Side-chain edits in a minibinder against a Streptomyces LuxR-type domain protein

The starting design is a 67-residue minibinder that lays two helices against its target, an HTH luxR-type domain-containing protein from Streptomyces. All structures and effects on binding described here are computed, and none has been checked by experiment.

Target sequence: MPSRASAQKAEAVRALSGNHTGIDDAPVQGVEGPARPLAPGDPGGISHLTPRERQVLILIGQAAPNRAISRQLVITERTVKAHLANLMVKVGVSTRVEAAIFAYVHHHAIRRPAA

Starting binder sequence: SKKKKARRRARIIARARRVMRKAYRWFRRTYGRASRRAFRRFERFLRKAFRNLIEEIEDDEEEDEED

The two are predicted to dock like this:
């Protein structure tokens, strides 16, 4: 399915180029080359996230505390912690702050179904 | 023990601070032409993310004390 590979590549370029992909906006310049060393994690891992892990990661990228994620997704805080631990392994980060930065930078990829 | 938990907490916080410093450098380098408003929004986001980490550590310590 070339559309998924193309969408991931296009999204990575958009996130790096700053077409409203970042803070609202991803960075525009300086990351076109070795962008991965500038942000923690491996965006290749996004395709391995379950729908729930993806939803948790989106909210992490909005700096939401576990109690807010729990209320919004209608799951327990214990379940939020489990999803967070699992997604962190998949995207290669070690702390929720790293996960938050990862989600902030790659929010378009995380929000989009694989297309 | 309290000493073991304090060392783990210190390591987590130290790692988070290093990540935040790299994120600030990344932001400044890539948003070199960005508005002051965009920078403040990113800084507020990072502060909130760090606060959530601290709250998570505090919640975990409370659970351990109940055991």

The binder's first helix runs along target Ser94 to Ile101. Its second helix sets Phe45 between the target segments around Ala63 and Tyr104, then passes target Arg96 and ends in an acidic stretch beside target Lys81.

Variant 1 changes phenylalanine 45 to histidine and glutamate 56 to glutamine. Phe45 lies against target Gly61, Gln62, Ala63, Ala100, Ile101 and Tyr104, while Glu56 forms a salt bridge with target Arg96. Predicted binding is much weaker, and the model cannot place the binder reliably. A more polar ring in a largely nonpolar site and the loss of a charge pair could each contribute.

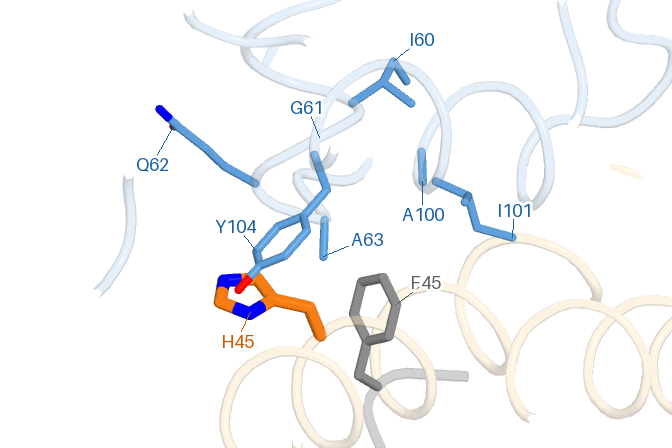
Phenylalanine 45 to histidine near target Ala63, Ile101 and Tyr104, with the old side chain gray, the new one orange and target residues blue. Only one of the repeated predictions is pictured each time, with dashes for its possible hydrogen bonds; some don't hold up in repeat predictions, and the text doesn't count them.

Variant 2 changes tyrosine 31 to phenylalanine and alanine 38 to phenylalanine. Tyr31 grazes target Pro27, and Ala38 has no stable partner. Predicted binding is essentially unchanged. The binder shifts and brings its Met20 against target Val97, but neither new ring settles on the target, so the added hydrophobic surface probably goes unused.

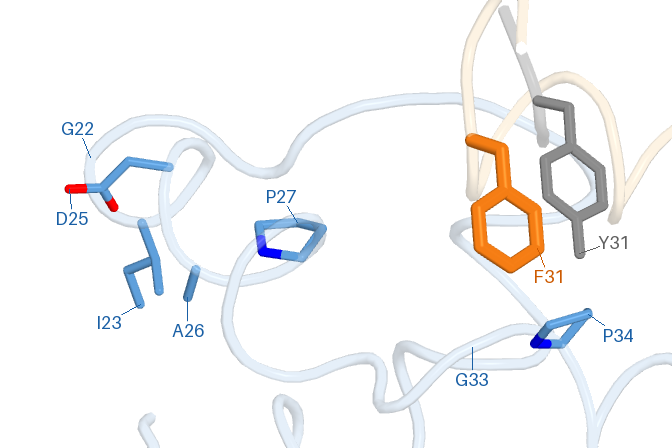
Tyrosine 31 to phenylalanine, with target Ile23, Ala26 and Pro27.

Variant 3 changes arginine 15 to methionine and tyrosine 31 to phenylalanine. Arg15 hydrogen-bonds to target Ser94, rests on Thr95 and pairs with Glu98; Tyr31 only brushes target Pro27. This variant comes out behind in the prediction. Met15 keeps only the Thr95 contact, and binder Ala16 leaves target Val97, although Phe31 reaches target Ala12 and Leu16. Since Phe31 was tolerated in variant 2, the loss of arginine's polar bonds is the likelier cause.

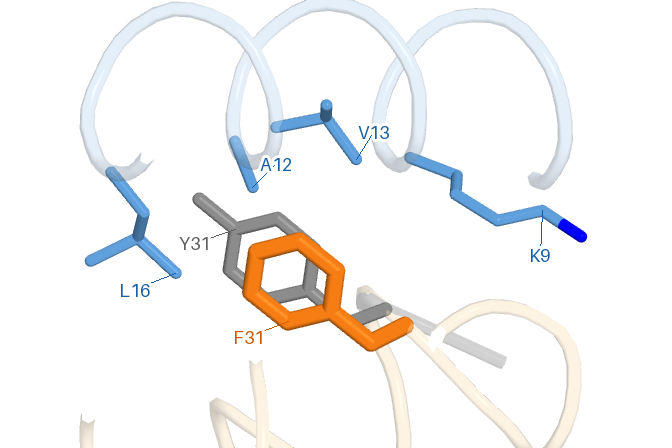
Tyrosine 31 to phenylalanine near target Ala12 and Leu16, with the old binder laid onto the new pose.

Variant 4 changes tyrosine 31 to phenylalanine and phenylalanine 42 to glutamine. Tyr31 is marginal to the interface, whereas Phe42 leans on target Tyr104. The prediction stays about level. In a shifted pose, Phe31 has no lasting contact, Gln42 both touches and hydrogen-bonds to Tyr104, and binder Phe27 joins it there. These contacts may make up for the lost ring.

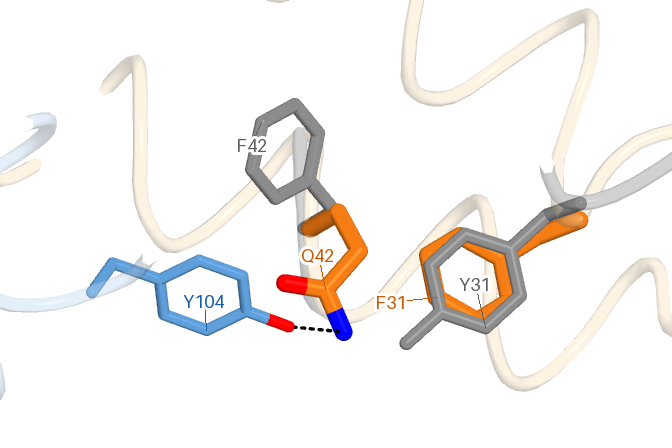
Tyrosine 31 to phenylalanine and phenylalanine 42 to glutamine, with target Tyr104 and the old binder laid onto the new pose.

Variant 5 changes arginine 41 to leucine and lysine 48 to phenylalanine. Arg41 has no consistent contact, and Lys48 lies over target Ala63. By the model, the variant is far less likely to bind, and no dependable pose emerges. A rigid ring may fit poorly where a flexible chain crosses the target's loop, though the two edits are not separated.

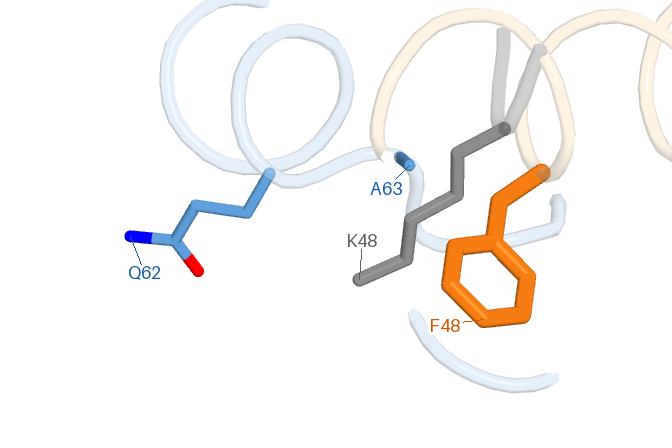
Lysine 48 to phenylalanine beside target Gln62 and Ala63.

Variant 6 changes valine 19 to glycine and leucine 53 to valine. Val19 touches target Glu98, and Leu53 covers target Arg96 and Val97. The pair is expected to hurt binding. Gly19 only skims target Val97 and Ile101, and Val53 reaches Arg96 alone. As the pose moves, binder Arg15 loses its packing with Ser94 and its salt bridge to Glu98, and binder Ala16 loses Val97. Reduced cover of Val97 and glycine's tendency to loosen a helix are both plausible causes.

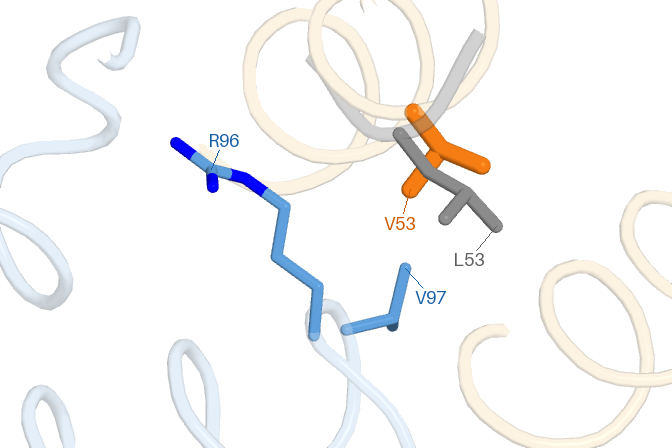
Leucine 53 to valine beside target Arg96 and Val97.

Variant 7 changes phenylalanine 27 to leucine and alanine 49 to isoleucine. Phe27 makes no regular contact, while Ala49 sits just within reach of target Ala63, Val97 and Ala100. Predicted binding is far weaker, with no trustworthy placement of the binder. Isoleucine may be too bulky for the space over these residues, or Phe27 may help support the binder's own fold.

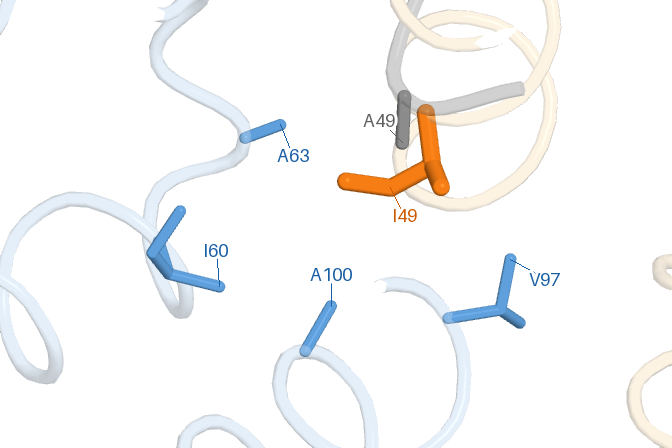
Alanine 49 to isoleucine among target Ile60, Ala63, Val97 and Ala100.

Variant 8 changes tyrosine 31 to histidine and arginine 41 to leucine. Tyr31 brushes target Pro27, and Arg41 has no fixed partner. The variant is predicted to bind more tightly and becomes the best design so far, with both edits carried forward. Neither new residue holds a contact, so direct interactions do not explain the gain. The pose adjusts, with binder Trp26 meeting target Tyr104 and binder Phe45 leaving target Ile101. The tolerance of Leu41 here points to Phe48 as the likelier problem in variant 5.

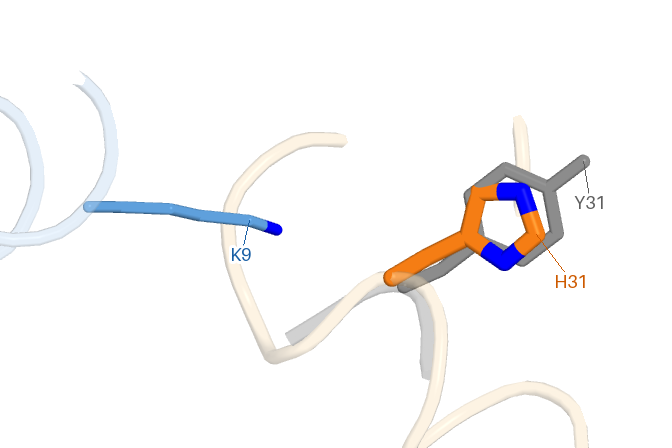
Tyrosine 31 to histidine, with target Lys9 and the old binder laid onto the new pose.

Variant 9 changes phenylalanine 45 to glutamine and glutamate 55 to glutamine. In the best design so far, Phe45 spans target Gly61 to Ala63, Ala100 and Tyr104, and Glu55 lightly touches target Pro65. The variant falls far behind in the prediction and has no reliable pose. As in variant 1, removing the broad nonpolar ring is the main suspect, although a second edit again accompanies it.

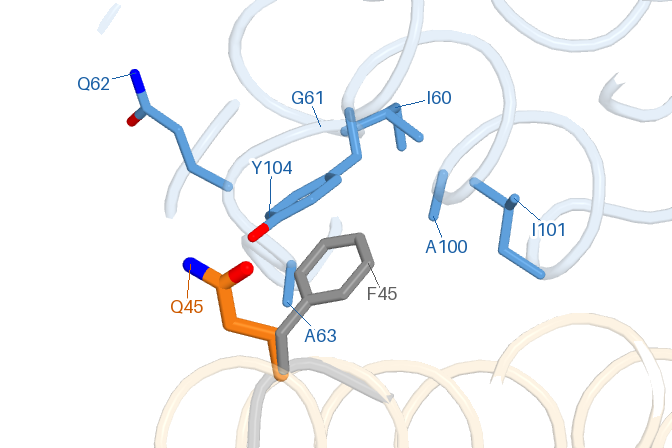
Phenylalanine 45 to glutamine near target Ala63, Ala100 and Tyr104, with the variant laid onto the earlier design's pose.

Variant 10 changes valine 19 to alanine and glutamate 56 to aspartate. Val19 rests on target Glu98, and Glu56 now touches target Arg96 without a salt bridge. Predicted binding is stronger, and this becomes the best design so far, keeping both edits. Asp56 forms the salt bridge with Arg96 and a hydrogen bond to target Asn66, while Ala19 only grazes target Glu98 and Ile101. The pose shifts so that binder Arg15 lies against target Thr95 and Glu98, and binder Trp26 against target Ile23. The shorter acid seems better placed, and alanine may make room while still favoring a helix; their shares cannot be separated.

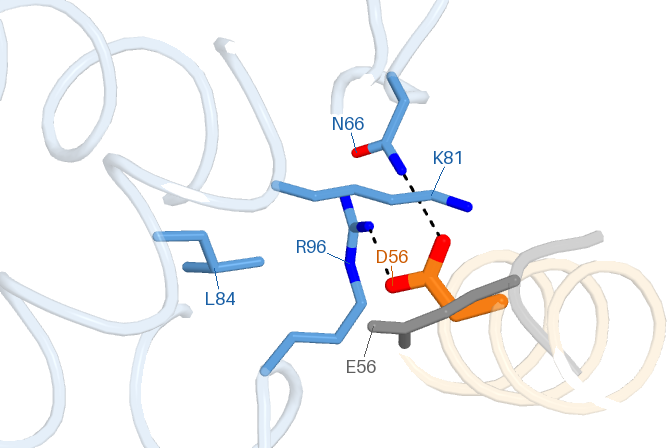
Glutamate 56 to aspartate, with target Asn66, Lys81, Leu84 and Arg96.

Variant 11 changes glycine 32 to proline and lysine 48 to arginine. Gly32, in the binder's loop, has no stable contact, and Lys48 lies on target Ala63. Predicted binding holds about steady, and the edits are not kept. Pro32 remains unengaged, while Arg48 retains Ala63, touches target Ala5 and hydrogen-bonds to target Gln8. Binder Phe27 reaches target Leu16, and binder Arg37 and Leu41 reach target Glu11. These additions near the target's N-terminus appear to be worth little.

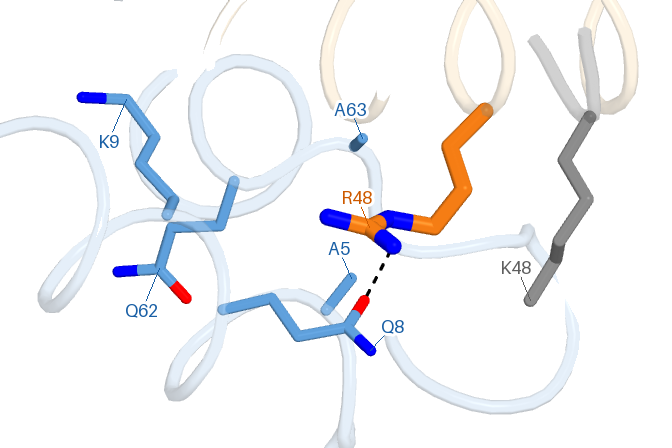
Lysine 48 to arginine, with target Ala5, Gln8 and Ala63.

Variant 12 changes lysine 22 to glutamine and glutamate 62 to alanine. Lys22 skims target Leu38, and Glu62 has no regular partner. The model finds it about as likely to bind, so the best design so far stands. Gln22 keeps the faint contact, Ala62 makes none, and binder Trp26 loses target Ile23. Neither original charge had a steady salt bridge to the target, which may explain the indifference.

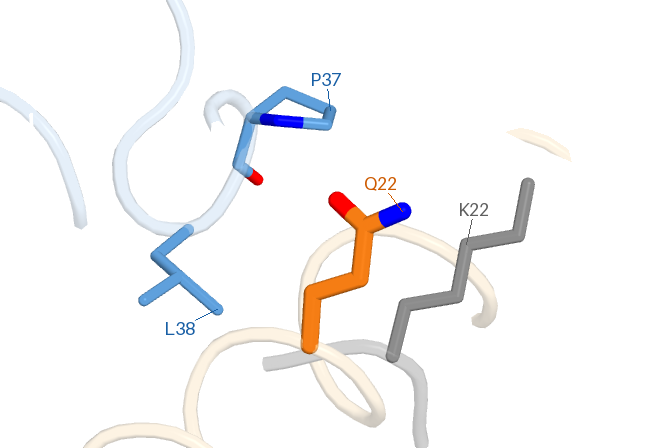
Lysine 22 to glutamine near target Pro37 and Leu38.

Variant 13 changes phenylalanine 27 to valine and asparagine 52 to isoleucine. Phe27 just reaches target Tyr104; Asn52 hydrogen-bonds to the backbone of target Ala63 and Ala64 and touches Pro65 and Arg96. The variant is predicted to bind much more weakly. Ile52 lies against Ala63, Pro65 and Arg96 but cannot form those hydrogen bonds, Val27 has no lasting contact, and binder Phe45 loses target Gln62. The missing bonds are a likely cost, but both variants that replace Phe27 fare badly, so that ring may also matter.

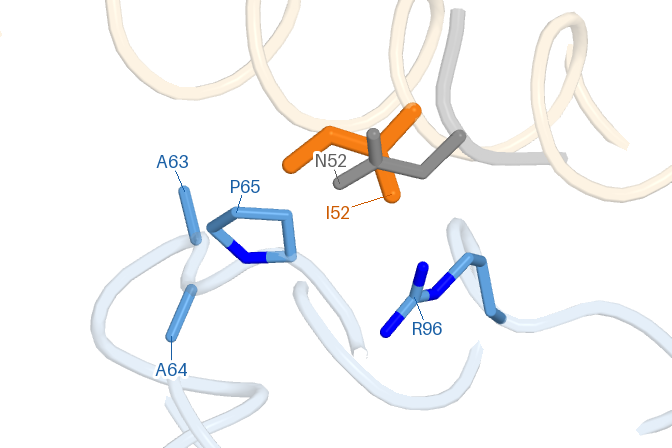
Asparagine 52 to isoleucine beside target Ala63, Ala64, Pro65 and Arg96.

Variant 14 changes alanine 19 to leucine and threonine 30 to glutamine. Ala19 lightly touches target Glu98 and Ile101, and Thr30 grazes target Gly22. The edits are expected to hurt binding considerably. Leu19 meets target Pro40 and Glu98, while Gln30 finds no partner. In the shifted pose, binder Arg15 no longer rests on target Ser94 and Thr95, and the salt bridge to target Lys81 passes from binder Asp60 to Asp59. Leucine may wedge the first helix out of position.

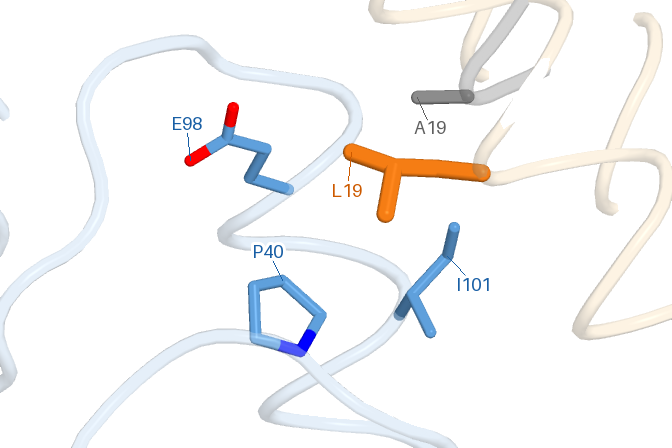
Alanine 19 to leucine, with target Pro40, Glu98 and Ile101.

Variant 15 changes alanine 23 to leucine and phenylalanine 45 to isoleucine. Ala23 sits on target Ile101, and Phe45 occupies the site between target Ala63 and Tyr104. The model rates binding as much less likely and finds no convincing pose. Leucine may crowd Ile101, and branched isoleucine, though nonpolar, may not replace a flat ring.

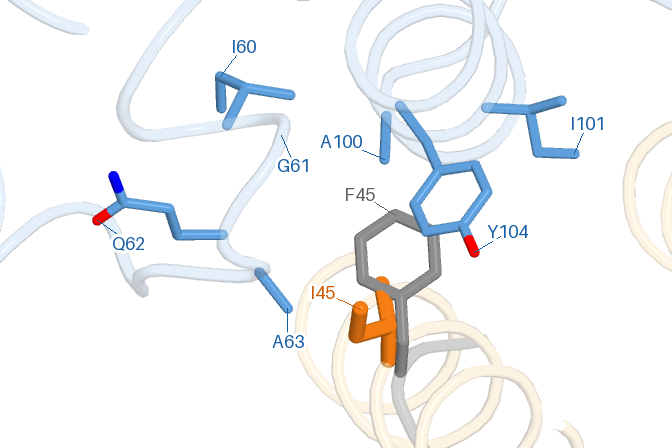
Phenylalanine 45 to isoleucine near target Ala63, Ala100 and Tyr104, with the variant laid onto the earlier design's pose.

Variant 16 changes alanine 16 to valine and methionine 20 to phenylalanine. Both original residues lie against target Val97. Predicted binding weakens sharply. The replacements still touch Val97, but the binder moves and its Arg15 loses packing with target Ser94, Thr95 and Glu98. Added contacts from binder Asp56 to target Asn66 and from binder Asp60 to target Arg96 do not compensate. The extra bulk probably displaces the first helix.

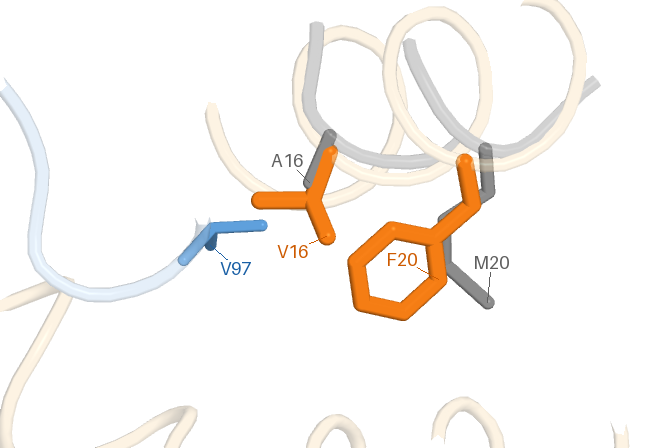
Methionine 20 to phenylalanine and alanine 16 to valine around target Val97, with the old binder laid onto the new pose.

Variant 17 changes lysine 22 to glutamine and lysine 48 to arginine. Lys22 brushes target Leu38, and Lys48 rests on target Ala63. The prediction shows no real change, and neither edit is kept. Gln22 skims target Pro37 and Leu38, while Arg48 only grazes Ala63 and does not repeat its N-terminal contacts from variant 11. Both positions seem to accept these long, polar side chains.

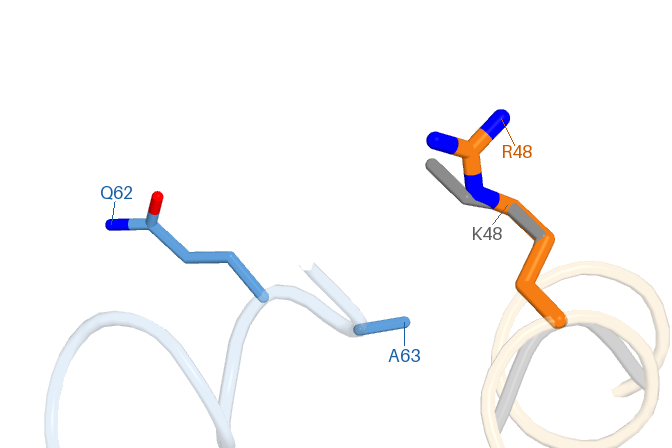
Lysine 48 to arginine beside target Gln62 and Ala63.

The overall best design is variant 10, which carries valine 19 to alanine, tyrosine 31 to histidine, arginine 41 to leucine and glutamate 56 to aspartate. Its predicted binding is much stronger than that of the starting design, and its interface is modeled with confidence.

Final binder sequence: SKKKKARRRARIIARARRAMRKAYRWFRRTHGRASRRAFRLFERFLRKAFRNLIEDIEDDEEEDEED

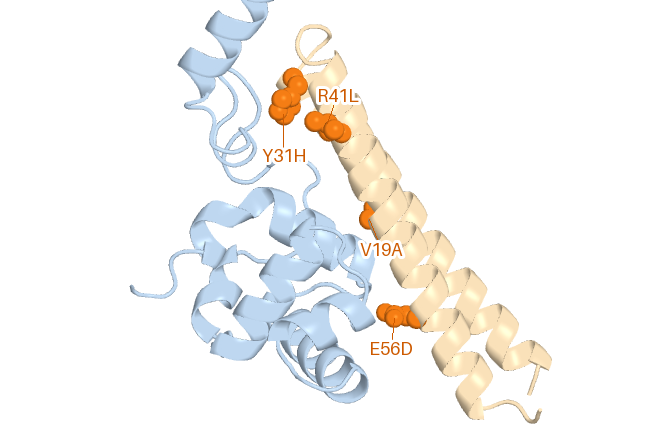
The whole final complex, with the target pale blue, the binder pale orange and side chains that differ from the start as orange spheres.

For this target, the predictions favor a close-fitting nonpolar center flanked by well-placed polar groups, although paired edits make each assignment an inference. Binder Phe45 covers the site formed by target Gly61 to Ala63, Ala100 and Tyr104. Binder Ala16, Met20, Phe50 and Leu53 surround target Val97, while binder Ala23 and Leu46 meet target Ile101. On the polar side, the model favors arginine at binder position 15 for target Ser94 and Glu98, asparagine at 52 for the target's loop backbone, and aspartate at 56 for target Asn66 and Arg96. Binder Asp60 adds a salt bridge to target Lys81.

Binder positions 22, 32, 38, 42 and 62 tolerate the replacements tried, and position 48 accepts lysine or arginine. His31 and Leu41 help together in the prediction, for reasons the contacts leave open. The predictions argue against replacing Phe45 or Phe27, placing a ring at 48, shortening Leu53, removing the polar groups at 15, 52 or 56, and exceeding the small side chains at 16, 23 and 49. At position 19, they favor designs with alanine over those with glycine or leucine.